The surface this nanobody covered on its target, a DUF6966 domain-containing protein from Pseudomonas, was mostly helical: a patch of hydrophobic side chains with charged residues and a short loop alongside.

Target sequence: MTFDVENSRAIRDVASQMIILLIDGGAGEWGRTLVLQVRNLDSDPESVASNILSMYSGMGSLNDVVLSKDGKILKKENDNLDDLRERLYQLCL

Starting nanobody: QVQLQESGGGLVQAGGSLRLSCAASGRTDDALAMGWFRQAPGKEREFVAAVLAFVDKTYNADSVKGRFTISRDNAKNTVSLQMNSLKPEDTAVYYCAASLYGEMKPEDVDYWGQGTQVTVSS

Folding the sequences together gives this model.
């Protein structure tokens, strides 16, 4: 995938939606990690895409995140996060 | 590291308005949320409003919804709270707060300001 203005906009849009879910669902550390990457998207989009892809690797990765609040699993929010995770992965390939 | 300095507090009549400002020294671009808490005498410090860094999302406590508006200027590293339709029960010390991970419970706040007094008289 080539990185251009339209691809960067799509990455920013999906990541921003994910950031809100992650913060609201008790995964603020991952939310902060994504914010730091999105900050650099205009200046270094290939590096940001590579860094985001690396977040999907290994145990305890972005793929393993489960959103919860007050000890309760947030089913609808986790379903939405699942969709956004897949979309973000495909955009960064 | 980061220091937060509040301004804009004071005495105002019920129904009036005040605008609080919070200037951060150092960089708070690492903090995912900035916002405001307040503490009335004899009460626990309570959440008022917050705004997230780099995304278009704000949060307001139910007691101030529709009356208070939080805004952020990332270039100036400032957060403001516009308080309209003030009531005597809004009387409190207002504290600027920053949270690295975006959780706005008092135990999750990483940086606190010194506080600014807001007094709403009837």

All structures and binding outcomes here were computed, and none was measured. Numbering runs sequentially along each chain rather than by an antibody scheme, and every swap was in the binder.

At the start, the binder's CDR1 paired acidic residues with the target's R32 and R39. CDR2 lay across the target's I19, I20, I23 and V35, while CDR3 rested against its G28, E29 and R32.

## Variant 1: Y59I

With Y59I, binding would probably be compromised. The tyrosine, in CDR2, had packed against the target's D24 and hydrogen-bonded to it. Isoleucine has no hydroxyl to offer a carboxylate, which may explain why the variant found no reliable pose.

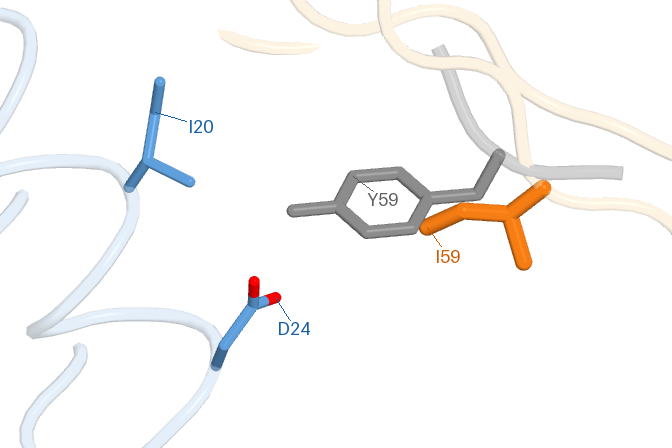
Y59I near the target's I20 and D24, with the old side chain gray, the new one orange and target residues blue. Throughout, dashed lines are the polar contacts of just the one model drawn; a bond that most other predictions lack is treated as absent in the text.

## Variant 2: L32Y + Y59R + G102F

L32Y + Y59R + G102F left a weaker predicted binder, with no dependable pose. L32 in CDR1 had nestled against the target's I23, G31, R32 and V35, and G102 in CDR3 had grazed I23. Aromatic rings may have crowded both spots, and the tyrosine's bond to D24 was also given up.

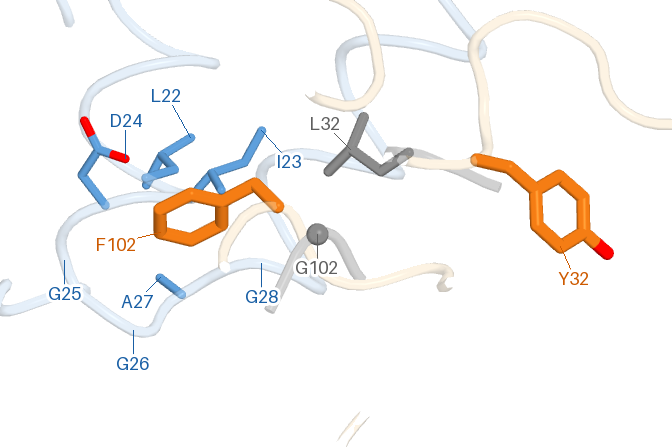
L32Y and G102F laid onto the earlier pose, near the target's L22 through G28.

## Variant 3: L32E

For L32E, predicted affinity rose, making it the running best. Where leucine had packed, glutamate only brushed the target's I23, R32 and V35. Meanwhile E103 in CDR3 gained packing on the target's G26 and a hydrogen bond to the G28 backbone, so the benefit may have come from CDR3 settling against that loop.

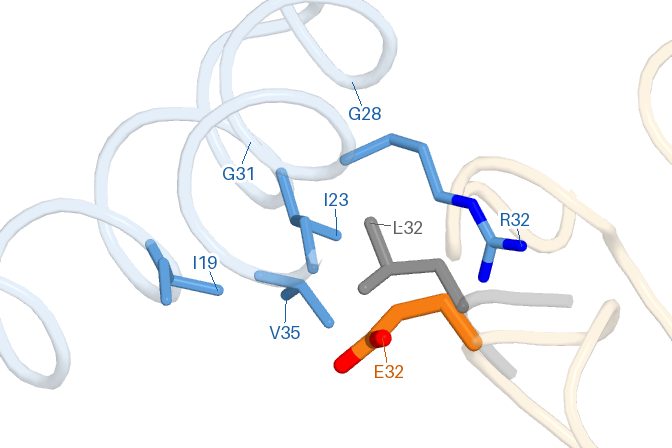
L32E among the target's I23, G31, R32 and V35.

## Variant 4: E32L + L52N + L100G

E32L + L52N + L100G was predicted to make the binder far less potent, and its placement became uncertain. Besides undoing the previous gain, it stripped the CDR3 side chain that grazed the target's R32. It also replaced CDR2's L52, which had packed on the target's I23, with a polar amide poorly suited to that greasy partner.

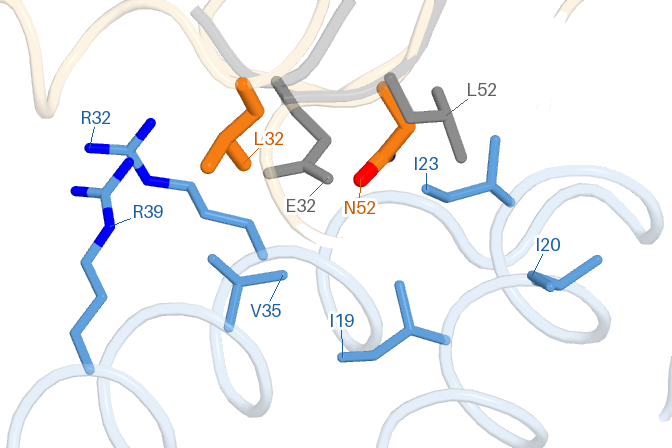
E32L and L52N near the target's I23, R32 and V35.

## Variant 5: D29E + D30K

With D29E + D30K, binding would probably be badly compromised. In CDR1, D29's backbone had hydrogen-bonded to the target's R39, and D30 had formed a salt bridge with its R32. Lysine beside arginine could turn attraction into repulsion, though with no clear pose and both swaps together, that remained a guess.

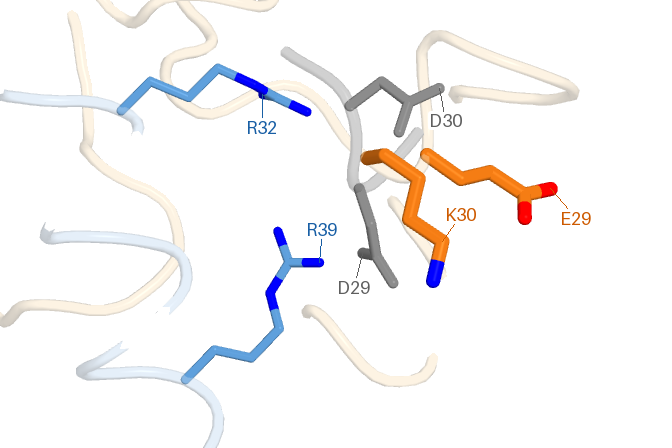
D29E and D30K with the target's R32 and R39.

## Variant 6: A31G + F54N + Y101G

A31G + F54N + Y101G left a much weaker predicted binder that never docked convincingly. A31 had only skimmed the target's R32, but F54 in CDR2 had packed on V35 and R39, and Y101 on G28, E29 and R32. Removing both rings probably cost too much packing surface.

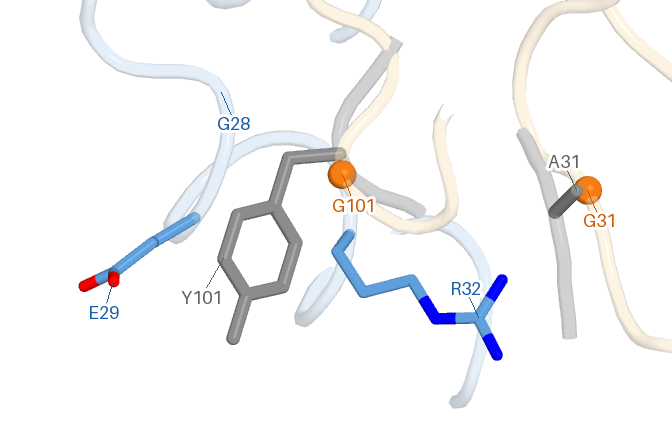
Y101G and A31G laid onto the earlier pose, by the target's G28, E29 and R32.

## Variant 7: D29Y + L52A

For D29Y + L52A, computed affinity fell sharply and no trustworthy pose emerged. Tyrosine brought bulk to a position whose backbone had bonded to the target's R39, while alanine was probably too short to reach the target's I23 as leucine had. Either could have been responsible.

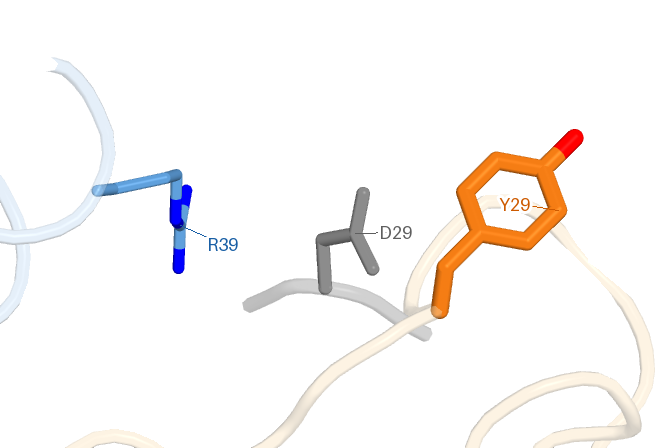
D29Y laid onto the earlier pose, beside the target's R39.

## Variant 8: Y101N + D108K

Y101N + D108K was expected to render the binder more potent, and both swaps were carried forward. Asparagine still packed on the target's G28 and E29 but let go of R32, which now hydrogen-bonded to the backbone of the binder's L100. The smaller side chain may have made room for that bond.

Position 108 in CDR3 had no lasting contact before or after, and the binder's K105 lost a salt bridge to the target's D70. Neither swap could be credited alone.

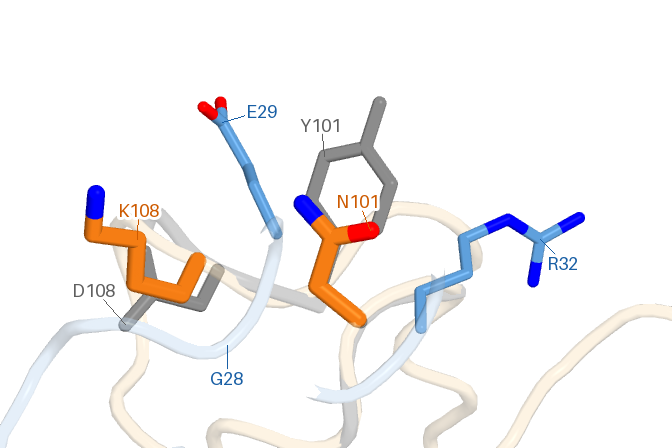
Y101N and D108K, with the target's G28, E29 and R32.

## Variant 9: L52F + L100F

With L52F + L100F, binding would probably suffer greatly. L52 had packed on the target's I23, and L100's backbone had bonded to its R32. Phenylalanine kept both positions hydrophobic, yet the pose became unreliable, suggesting that at least one could not fit a ring.

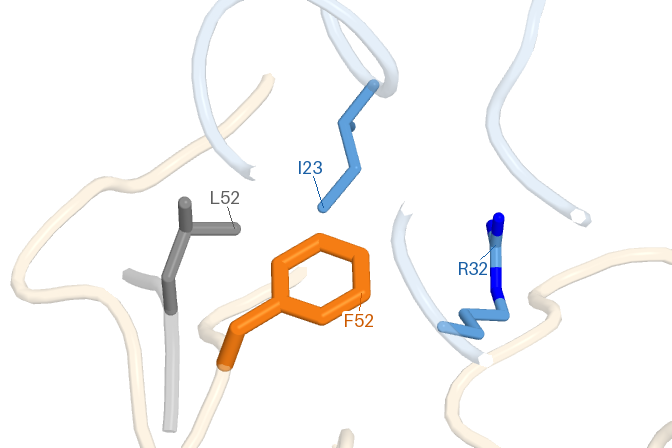
L52F near the target's I23 and R32.

## Variant 10: D30E + L52N

D30E + L52N left a far weaker predicted binder without a settled pose. D30 now held the target's R32 through its backbone, and glutamate preserved the charge. That made the polar asparagine facing the target's I23 the likelier culprit.

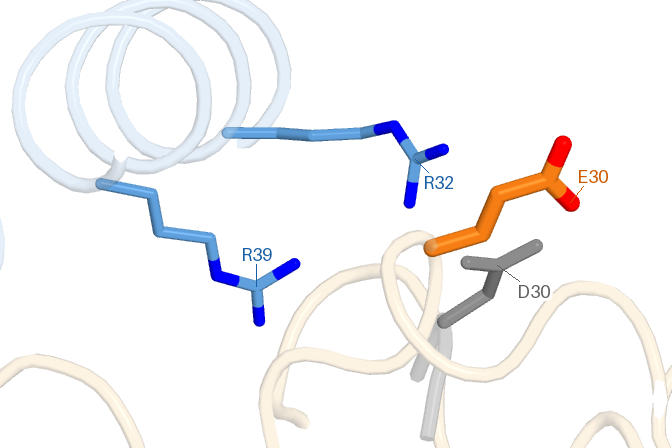
D30E with the target's R32 and R39.

## Variant 11: L52G + Y59W + N101S

For L52G + Y59W + N101S, predicted affinity dropped steeply, with no credible docking. Glycine left nothing to pack on the target's I23, tryptophan lacked the hydroxyl for D24, and serine offered less surface to G28 and E29. Each was a plausible contributor.

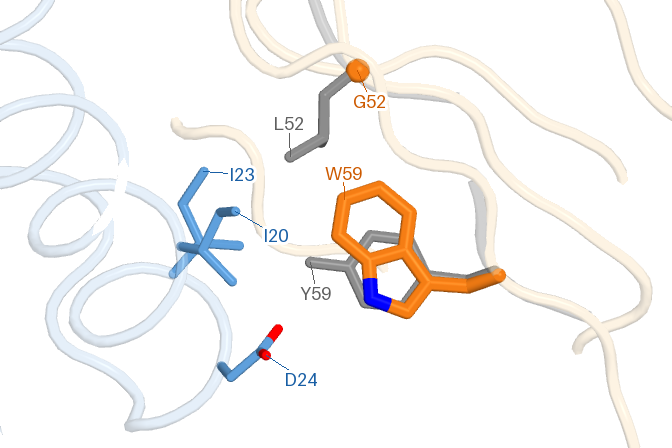
Y59W and L52G laid onto the earlier pose, by the target's I20, I23 and D24.

## Variant 12: D29L + D30N + F54Y

D29L + D30N + F54Y was predicted to render the binder much less potent, and its pose was doubtful. D29 had been just touching the target's R39, and D30's backbone had bonded to R32; both lost their charge. F54 had sat among the target's I19, V35, V38 and R39, where an added hydroxyl may have lacked room or a partner.

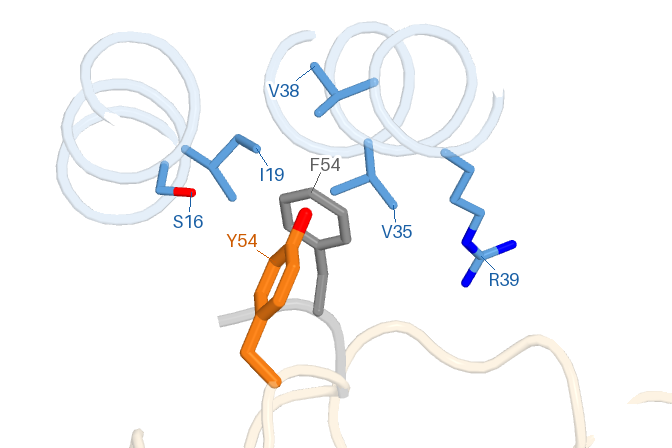
F54Y laid onto the earlier pose, among the target's I19, V35, V38 and R39.

## Variant 13: T58I + L100V

With T58I + L100V, binding would probably improve, so this became the running best. Position 58 in CDR2 made no steady contact either way, and V100 merely grazed the target's R32, without L100's backbone bond. The contacts did not explain the gain.

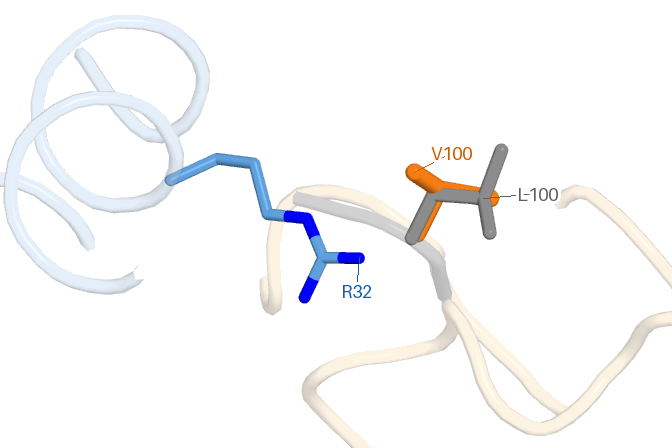
L100V beside the target's R32.

## Variant 14: F54I + K57Y + E103R

F54I + K57Y + E103R left a much weaker predicted binder with no firm placement. F54 lost the ring that had covered the target's I19, V35, V38 and R39. K57 in CDR2 had lain against the target's I20, and E103 against G26 and G28. Arginine's side chain cannot accept a backbone hydrogen bond as glutamate's can, another possible cost.

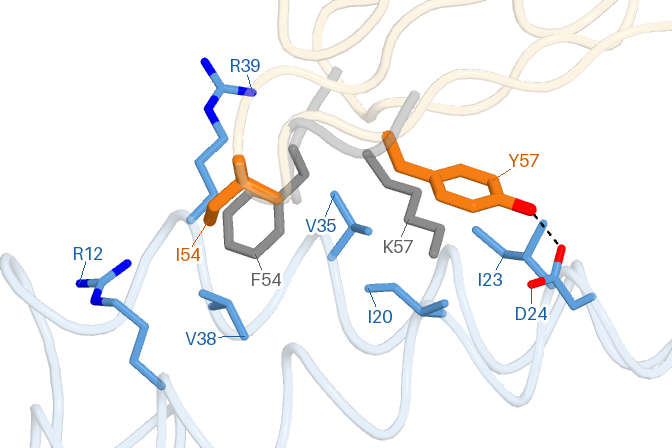
F54I and K57Y near the target's I20, V35, V38 and R39.

## Variant 15: E32D + F54M + N101D

For E32D + F54M + N101D, computed affinity fell a long way, although a pose survived. The binder's D32 gained packing and a salt bridge to the target's R32, D29 regained its bonds to R39, and V100 packed on R32.

However, methionine kept only the target's V35 and R39, losing I19 and V38, and D101 put a negative charge close to the target's E29. Thinner packing and repulsion apparently outweighed the added salt bridges.

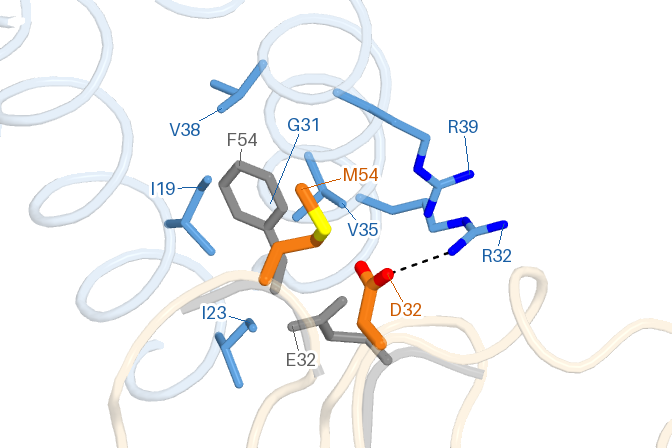
F54M and E32D near the target's I19, R32, V35, V38 and R39.

## Variant 16: A31V

A31V was predicted to leave the binder about equally potent and was not adopted. Valine, like alanine, only skimmed the target's R32, so its extra bulk seemed to find nothing to grip.

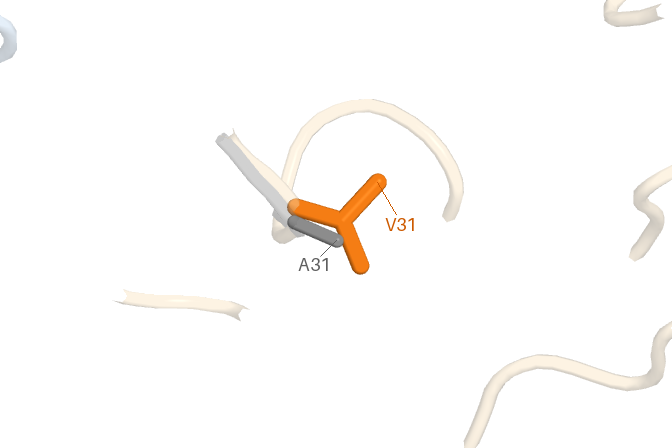
A31V, with no target residue close enough to draw.

## Variant 17: D30V

With D30V, binding would probably be about unchanged, and the running best stayed. The hydrogen bond to the target's R32 came from the binder's backbone, so valine kept it. By this stage the negative charge appeared dispensable.

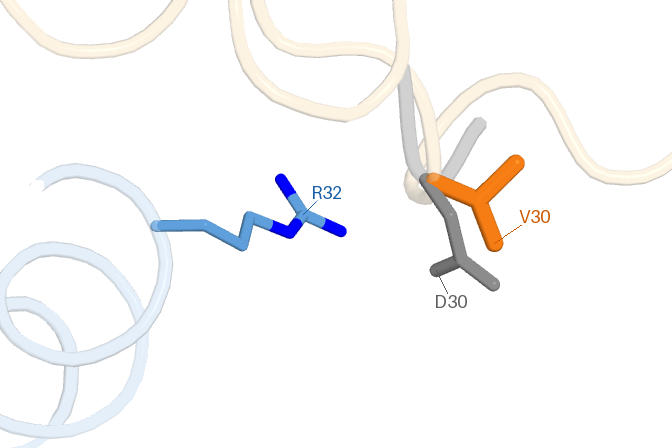
D30V beside the target's R32.

## Variant 18: A31V + M34V + A53L

A31V + M34V + A53L left a stronger predicted binder, the new running best. V31 still only brushed the target's R32, and neither position 34 in CDR1 nor 53 in CDR2 steadily touched the target. Since A31V alone had been neutral, the other swaps or the combination presumably helped, perhaps by shaping the loops; the contacts offered no explanation.

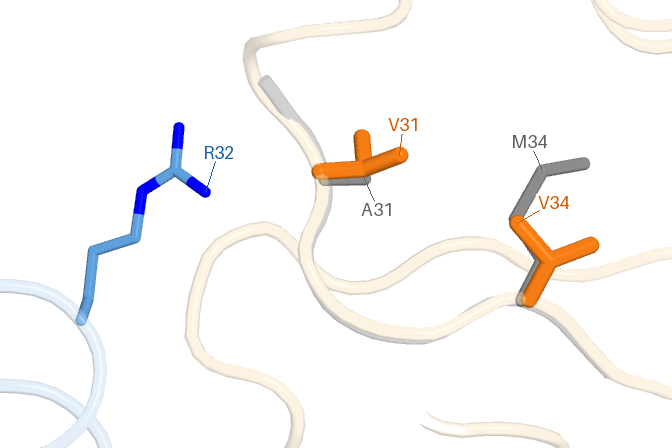
A31V and M34V, with the target's R32.

## Variant 19: D30N + V55G

For D30N + V55G, predicted affinity plunged and the pose lost definition. D30 had by now only glanced off the target's R32, whereas V55 in CDR2 had packed on S16, I19 and I20. Glycine removed that hydrophobic side chain and may have loosened the loop, making it the stronger suspect.

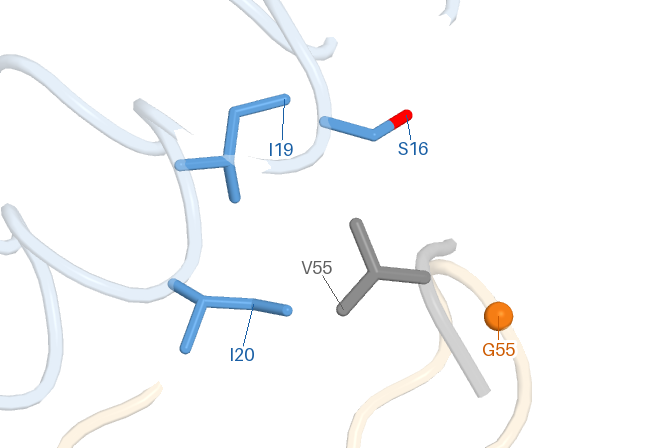
D30N's companion swap V55G laid onto the earlier pose, by the target's S16, I19 and I20.

## What the predictions favor

The best design overall was variant 18, carrying A31V + L32E + M34V + A53L + T58I + L100V + Y101N + D108K. Its interface was modelled with confidence, and its predicted binding was far better than the starting nanobody's.

Final sequence: QVQLQESGGGLVQAGGSLRLSCAASGRTDDVEAVGWFRQAPGKEREFVAAVLLFVDKIYNADSVKGRFTISRDNAKNTVSLQMNSLKPEDTAVYYCAASVNGEMKPEKVDYWGQGTQVTVSS

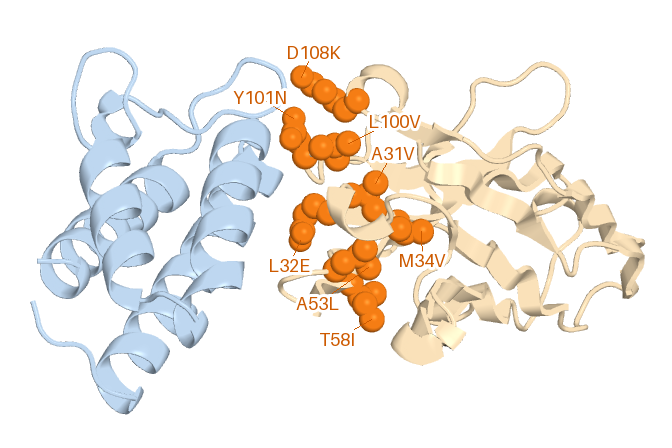
The final complex, with the target pale blue, the binder pale orange and the changed side chains as orange spheres.

The predictions favor keeping CDR2's contact residues: a leucine at 52 on the target's I23, a phenylalanine at 54 among I19, V35, V38 and R39, a valine at 55 on S16, I19 and I20, and a lysine at 57 along I20. Position 59 suits a tyrosine that can hydrogen-bond to the target's D24. Every variant altering these was predicted to bind worse, though only Y59 was changed alone.

In CDR3, they favor a compact, neutral asparagine at 101 against the target's G28 and E29, and a glutamate at 103 bonding to the G28 backbone. CDR1 needs only a light touch: glutamate over leucine at 32, and a backbone hydrogen bond to the target's R32, finally supplied by the binder's D29.

The things to avoid are shrinking, enlarging or adding polarity to CDR2's hydrophobic contacts, placing like charges near the target's E29 or R32, and pursuing salt bridges at the expense of packing.